Designing a nanobody against a bacterial CdiI immunity protein domain

A phenylalanine on a helix was the only aromatic residue in the site considered here, on a bacterial CdiI immunity protein domain-containing protein. Around it lay a pair of leucines, a loop threonine and several acidic side chains. The binder was a 117-residue nanobody, numbered sequentially along its chain and not by an antibody scheme. All structures and binding effects here were computed, and only experiments could confirm them.

Target sequence: MGLLYPTMRRELFEYLEWLSRAPSPSSEKDQEMVDHVVHFFFDDTGLADDPLRAVGAFLYDRQEAVAVARVVAEIDQILLRYGTERPNRFYLQAPEWAELTRLAGDTYRRLVTSDTALEES

Starting nanobody: QVQLQESGGGLVQPGGSLRLSCAASGSTSKFYIMGWYRQAPGKQRELVAAITSSGITLYADSVKGRFTISRDNAKNTVYLQMNSLKPEDTAVYYCTATILSTLRLYWGQGTQVTVSS

In silico complex, binder last:
């Protein structure tokens, strides 16, 4: 809907929704998703470098970019605190993961609100 | 192959300053976390400071307020500005970097910092 890469926006929704769920540390699928999340935000999209570059591409405005930046910052904090070489279940069990879950949920809802507002205009 | 080249070590008087640099190369994947560890004789290696590609930093309590980590993403280079140096900062300082694709940690060969009383 006026974004250059609407498929990327759908993928962002999927990662935010997964992050917003309570983690299942013993699940191999959840453990694999940790890698996918890091690659999505830090490699595939460049959101970790500068989410403002995604405005017009798959984010609508600065408010969405700021919300994404908070999610990225929490992932950064977890990986800095514990290092990057722990088994993925370790990160899912870390107390700081709960804040990531909350931030992801808040961000997801913001994106939904933006999509809903555009559909009504 | 991943290569980390440290520079900037040396001998300095207490209260002095040094700036360490480390250039990373040899990877097609981005360098994610870059940082510095140190090891004094007879002691275990300890984290000094680290910085992510997005600029989030972490410091050991013993260096907070005296050391500043920064990086230049275009040059794949990390810096450690070390001010108000103390004899207990004497150590070999090792550059580290992770590659985003594997999240594996790579180490430089180290540079000696000596703070003589």
């Amino acid at each position: 809907m006026g974004l250059l890469y609407p498929t990327m926006r759908r993928e962002l929704f999927e990662y935010l929704e997964w992050l917003s769920r309570a983690p299942s540390p013993s699940s191999e699928k959840d453990q694999e998703m940790v890698d996918h999340v890091v690659h999505f935000f830090f490699d595939d999209t460049g959101l970790a470098d500068d989410p403002l570059r995604a405005v017009g591409a798959f984010l609508y405005d600065r408010q969405e970019a700021v919300a994404v930046a908070r999610v990225v910052a929490e992932i950064d904090q977890i990986l800095l605190r514990y290092g990057t070489e722990r088994p993925n279940r370790f990160y899912l069990q870390a107390p700081e993961w709960a804040e990531l879950t909350r931030l992801a949920g808040d961000t997801y809802r913001r994106l939904v609100t933006s999509d809903t507002a555009l559909e009504e205009s | 192959q991943v290569q980390l080249q440290e520079s900037g070590g040396g001998l300095v008087q207490p209260g002095g300053s040094l700036r360490l640099s480390c250039a990373a190369s040899g990877s097609t994947s981005k360098f994610y976390i870059m940082g510095w560890y140190r090891q004094a004789p007879g002691k275990q290696r300890e984290l000094v400071a680290a910085i992510t590609s997005s600029g989030i930093t972490l410091y050991a309590d013993s260096v907070k307020g005296r050391f500043t980590i920064s990086r230049d993403n275009a040059k794949n280079t990390v810096y450690l500005q070390m001010n108000s140096l103390k004899p207990e900062d004497t150590a070999v300082y090792y550059c580290t970097a992770t590659i985003l694709s594997t999240l594996r940690l790579y180490w430089g060969q180290g540079t000696q910092v000596t703070v003589s009383s």

In the starting model, the binder's CDR1 supplied Lys30, salt-bridged to the target's Asp49, and Tyr32 and Ile33, which lay against hydrophobic parts of the site. CDR2 gathered around the target's Asp76 and Leu80, while CDR3 reached its Phe42, Asp43, Thr84 and Glu85. Every edit was made in the nanobody, and each trial was compared with the parent, meaning the best design up to that point.

Trial 1 combined S29G in CDR1 with L58M in CDR2, and one would expect this variant to bind more weakly than the parent. Ser29 had made no lasting contact, whereas Leu58 had rested on the target's Leu80. The variant could not be placed reliably on the target. Glycine may have loosened the loop, or flexible methionine may have covered Leu80 less well, but the effects could not be separated.

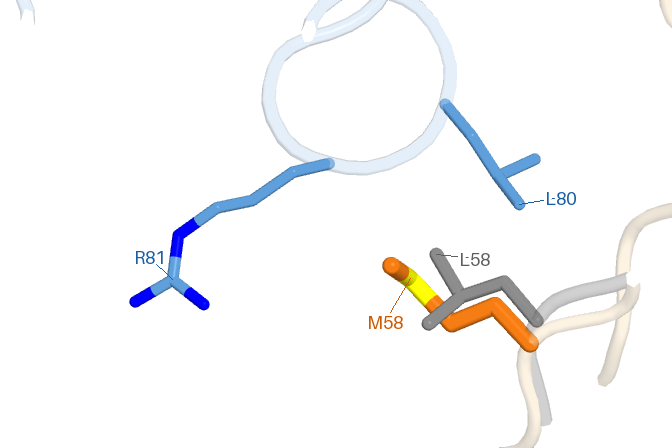
L58M beside the target's Leu80 and Arg81, with the old side chain gray, the new one orange and target residues blue. The close-ups each come from a single predicted structure, whose polar contacts are dashed; some don't hold up in repeat predictions, and the text doesn't count them.

Trial 2 made I56A in CDR2, and predicted binding was enhanced. Ile56 had touched the target's Asp76 and Leu80, while alanine touched only Asp76. Losing a contact does not itself explain a gain, but a smaller side chain may have eased crowding against the helix. The variant became the parent.

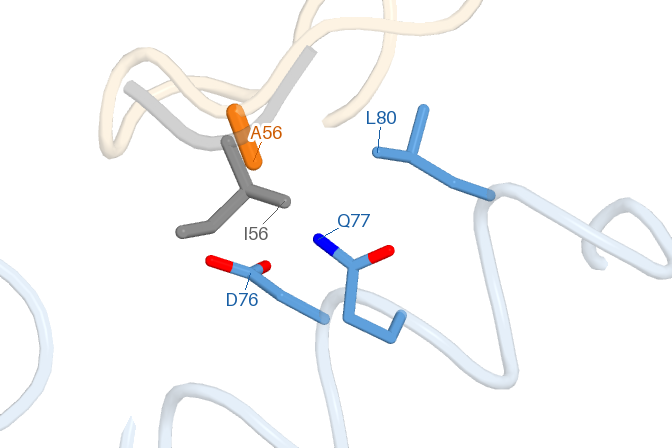
I56A near the target's Asp76, Gln77 and Leu80.

Trial 3 assessed I33L in CDR1, and computed binding was far weaker than the parent's. Ile33 had sat against the target's Leu79 and Leu80, and with leucine no dependable complex emerged. The two isomers are similarly hydrophobic, so the position probably depended on shape, with isoleucine branching closer to the backbone.

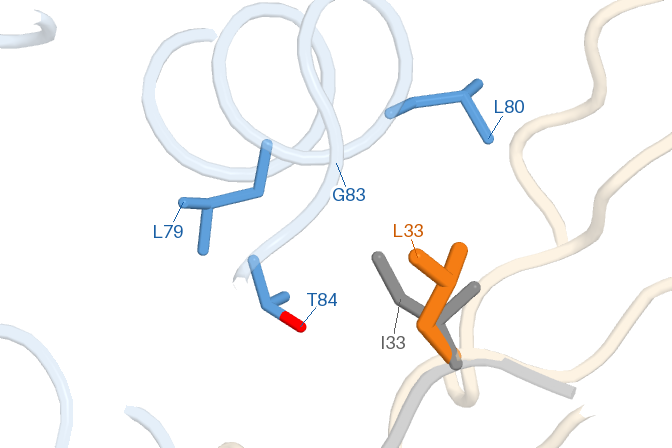
I33L with the target's Leu79, Leu80 and Thr84.

The trial 4 variant, carrying K30L and A56T, was predicted to bind worse. Leu30 gave up the salt bridge to the target's Asp49 and only grazed Phe42. Thr56 gained contacts, hydrogen bonding to Asp76 and also touching Gln77 and Leu80. The lost charge pair was a plausible cause, though renewed bulk at position 56 may have contributed. The parent was kept.

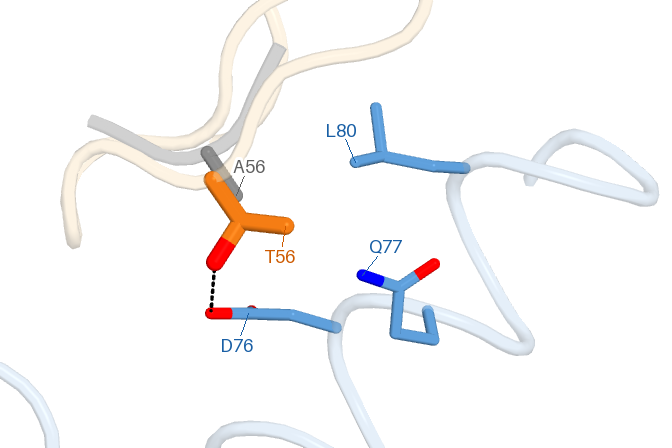
A56T beside the target's Asp76, Gln77 and Leu80.

After Y32L in trial 5, predicted affinity was much lower. In CDR1, Tyr32 had lain against the target's Phe42, Leu79 and Thr84 while hydrogen bonding to Asp76. The leucine variant had no trustworthy binding position. Tyrosine offers both a broad ring and a hydroxyl, which presumably suited this meeting of hydrophobic and acidic surface, and leucine has neither.

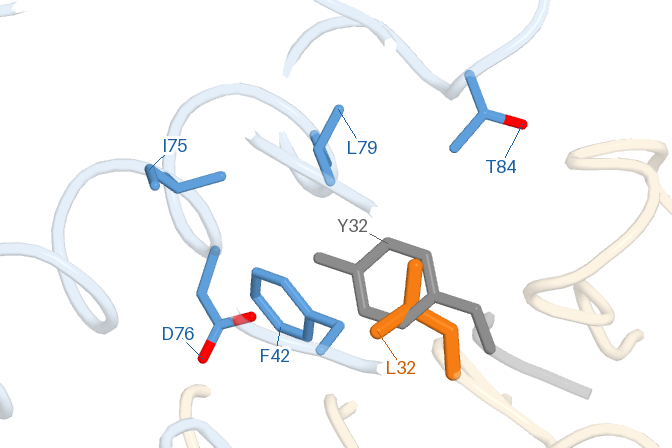
Y32L among the target's Phe42, Asp76, Leu79 and Thr84.

Modelled with the target, the T52Y and L103N variant of trial 6 seemed a far weaker binder, and its placement was uncertain. Thr52 in CDR2 had touched the target's Asp76 and Leu80, while Leu103 in CDR3 had leaned on Thr84 and made a backbone hydrogen bond to it. Tyrosine may have been too large for the first spot, or asparagine too polar for the second.

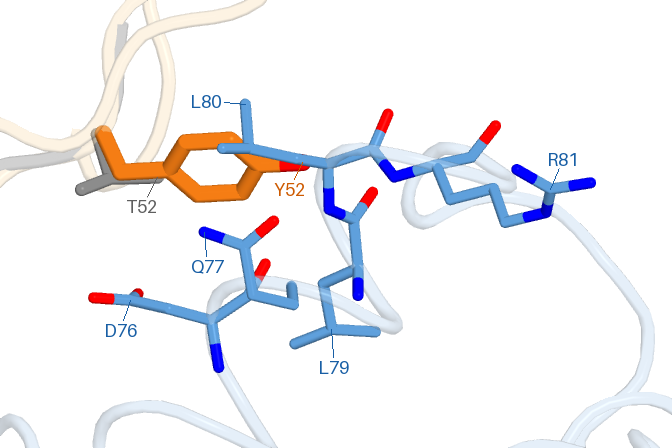
T52Y, laid onto the parent's pose, near the target's Asp76, Leu79 and Leu80.

Trial 7 paired A56I with L105E, which one would expect to weaken binding greatly. Leu105 in CDR3 had rested against the target's Glu85 and formed a backbone hydrogen bond with it. The variant yielded no reliable complex. Restoring Ile56 undid an earlier gain, but the starting design had accommodated that residue, so suspicion fell mainly on placing a glutamate beside another negative charge.

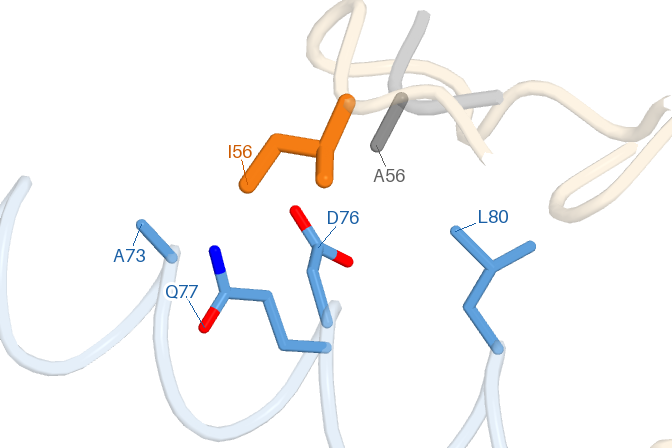
A56I beside the target's Asp76, Gln77 and Leu80.

Trial 8 made L58Y, and predicted binding was diminished. Where Leu58 had sat firmly on the target's Leu80, tyrosine barely reached it, and the binder's Tyr32 also lost touch with Thr84. As after trial 1, leucine appeared to be a good fit here, and a larger side chain did not mean more contact.

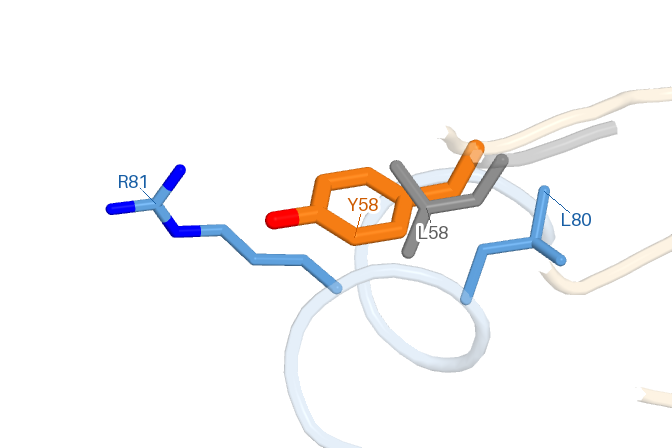
L58Y with the target's Leu80 and Arg81.

For A56S with L105K in trial 9, computed binding was far weaker than the parent's. Neither Ala56's contact with the target's Asp76 nor Leu105's with Glu85 could be followed into the variant, whose position was unresolved. Lysine might have been expected to pair with Glu85, yet both charges had now fared badly at position 105. This suggested a need for a hydrophobic residue, although each had come with a second edit.

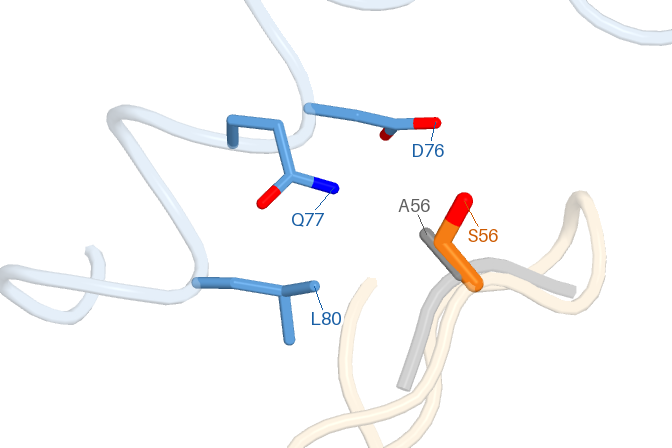
A56S, laid onto the parent's pose, near the target's Asp76, Gln77 and Leu80.

The R104N variant of trial 10 was predicted to bind worse. Arg104 in CDR3 had only brushed the target's Glu85, and asparagine made no persistent contact. So small a change in contact hardly explained the result, though removing a positive charge near an acidic surface could have cost some longer-range attraction.

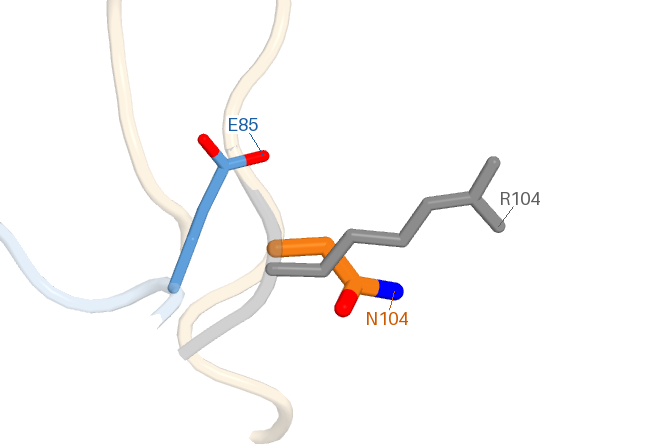
R104N beside the target's Glu85.

After L103F in trial 11, predicted affinity was about the same. Phenylalanine kept both the contact and the backbone hydrogen bond with the target's Thr84, and it also reached Val38. The position evidently had room for a larger hydrophobic group, but with no clear gain the parent retained Leu103.

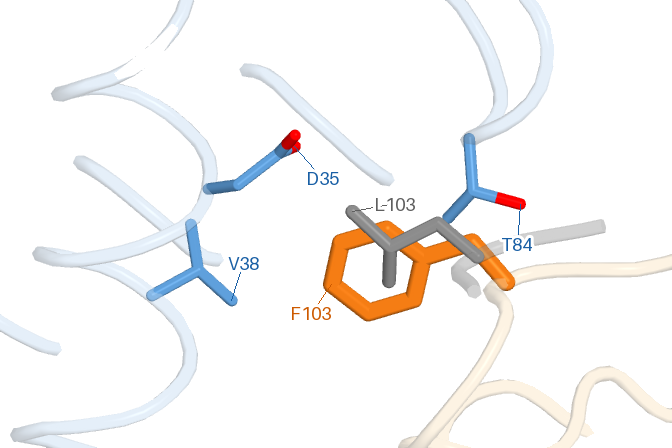
L103F near the target's Asp35, Val38 and Thr84.

In the modelled complex, the L100Y and L105I variant of trial 12 seemed a stronger binder. Leu100 in CDR3 had touched the target's Phe42 and Asp43, whereas tyrosine kept Phe42 and exchanged Asp43 for the loop residues Ala48 and Asp49. Ile105 preserved leucine's interactions with Glu85. Elsewhere, the binder's Lys30 settled against Asp49, Tyr32 against Asp76 and Leu103 against Phe42, while Tyr32 and Thr98 left Thr84. A ring spanning helix and loop was an attractive explanation, but neither edit was tested alone. Both entered the new parent.

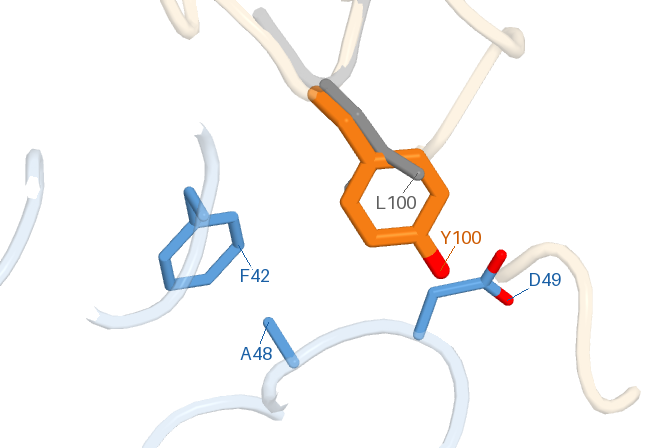
L100Y, with the old binder laid onto the new pose, beside the target's Phe42, Ala48 and Asp49.

Trial 13 introduced I105W, and one would expect this variant to bind far more weakly. Ile105 had held the target's Glu85 through close contact and a backbone hydrogen bond, but the tryptophan variant had no convincing placement. Hydrophobicity alone was apparently insufficient, and the bulky ring may have kept the backbone from approaching the target's loop.

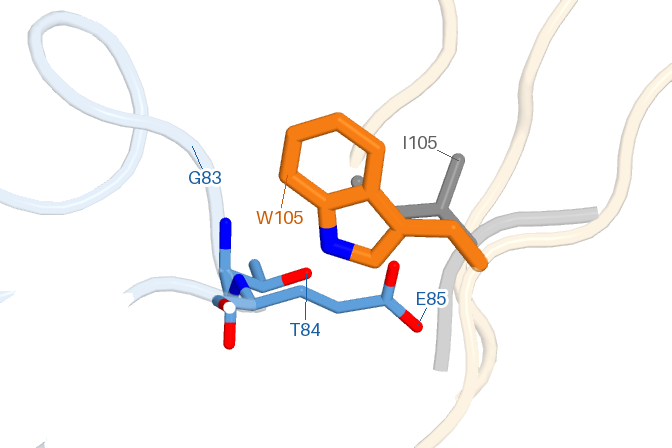
I105W, laid onto the parent's pose, near the target's Gly83, Thr84 and Glu85.

Trial 14 combined Y100L with I105K, and predicted binding was greatly diminished, with no dependable complex. Reverting position 100 removed the ring that had reached the target's Ala48 and Asp49. Earlier parents had tolerated Leu100, however, so lysine beside Glu85 was the likelier main problem, consistent with trial 9.

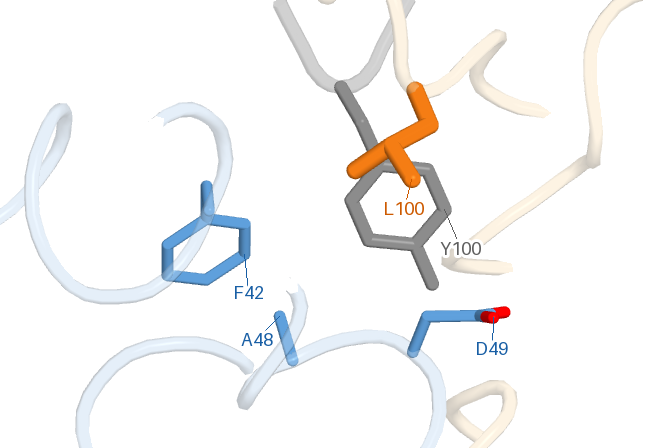
Y100L with the target's Phe42, Ala48 and Asp49.

Trial 15 assessed R104K with I105F, and computed binding was much weaker than the parent's. Both original residues had met the target's Glu85, Arg104 only lightly, and the variant could not be positioned with confidence. Lysine conserved the charge, while phenylalanine repeated the aromatic bulk of trial 13. That pointed toward position 105 without clearing the other edit.

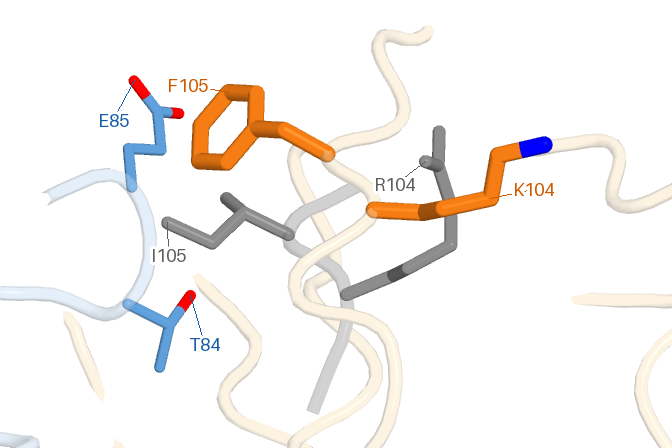
R104K and I105F beside the target's Thr84 and Glu85.

The trial 16 variant, with Y32L and Y100N, was predicted to bind far worse and gave no reliable model of the complex. It removed both tyrosines touching the target's Phe42, along with the hydroxyl suited to bonding with Asp76. Y32L alone had already caused a large predicted loss, so little could be learned about Asn100.

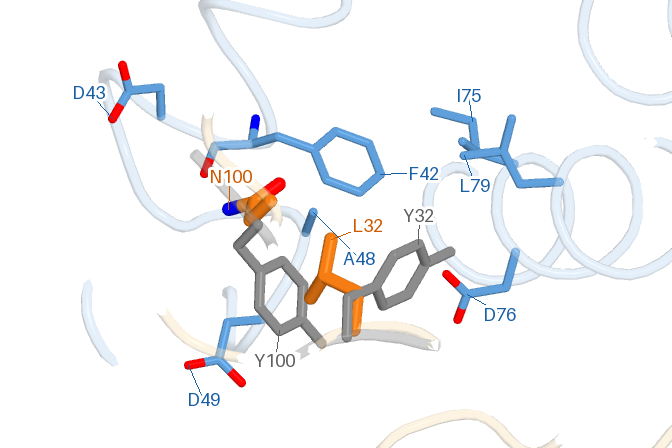
Y32L and Y100N, laid onto the parent's pose, around the target's Phe42, Asp49, Asp76 and Leu79.

After T52V in trial 17, predicted affinity was higher. In this parent Thr52 touched only the target's Leu80, whereas valine touched Asp76 as well. Valine has nearly the shape of threonine, with a methyl replacing the hydroxyl. It probably suited the leucine surface better without adding the bulk tried in trial 6, and the edit was carried forward.

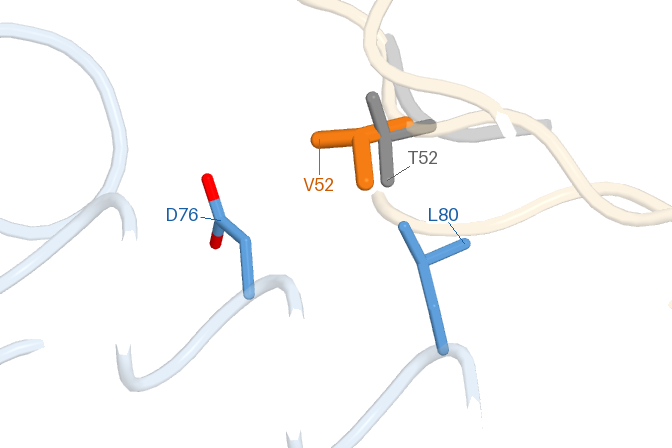
T52V beside the target's Asp76 and Leu80.

Modelled with the target, the A50Y and Y100W variant of trial 18 seemed a much weaker binder, with no well-defined placement. Ala50 in CDR2 had just grazed the target's Leu80, and Tyr100 had spanned Phe42, Ala48 and Asp49. Both edits added bulk, and either could have overfilled its space.

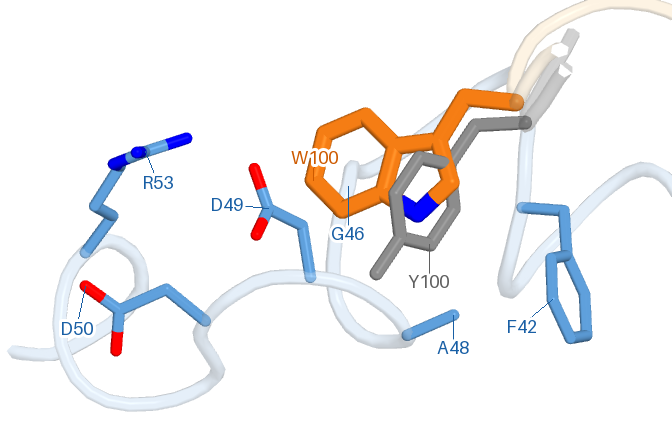
Y100W, laid onto the parent's pose, near the target's Phe42, Ala48 and Asp49.

The best design overall was that of trial 17, carrying T52V, I56A, L100Y and L105I. It was predicted to bind far better than the starting nanobody, and its interface was modelled with confidence.

Final nanobody: QVQLQESGGGLVQPGGSLRLSCAASGSTSKFYIMGWYRQAPGKQRELVAAIVSSGATLYADSVKGRFTISRDNAKNTVYLQMNSLKPEDTAVYYCTATIYSTLRIYWGQGTQVTVSS

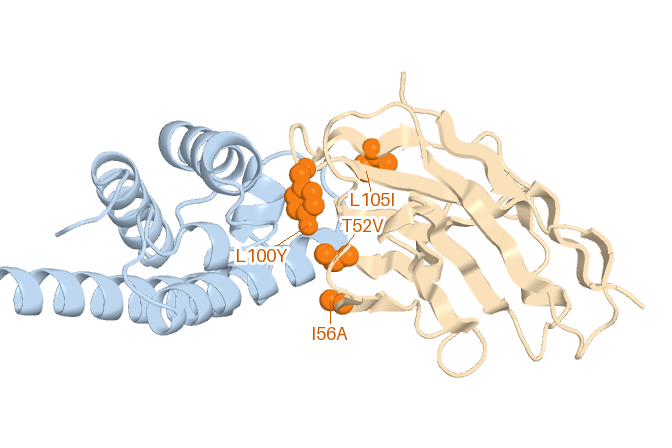
The whole final complex, with the target pale blue, the binder pale orange and side chains that differ from the start as orange spheres.

The predictions favored a binder that covered the target's Leu79 and Leu80 with closely fitted aliphatic side chains, using Ile33 against both and Val52 and Leu58 against Leu80, with a small alanine nearby at position 56. Around the target's Phe42 they favored Tyr32, which also hydrogen bonded to Asp76, and Tyr100, which extended to Ala48 and Asp49. Leucine or phenylalanine served at position 103, beside the target's Thr84, and isoleucine or leucine at 105, beside Glu85, each making a backbone hydrogen bond. The positive charges of Lys30, paired with Asp49, and Arg104, near Glu85, appeared worth keeping.

The predictions disfavored leucine at binder positions 32 and 33, tyrosine at 58, asparagine at 104 and tryptophan at 105. Less certainly, because the evidence came from paired edits, they argued against charged residues or phenylalanine at 105 and large rings at 50 and 52.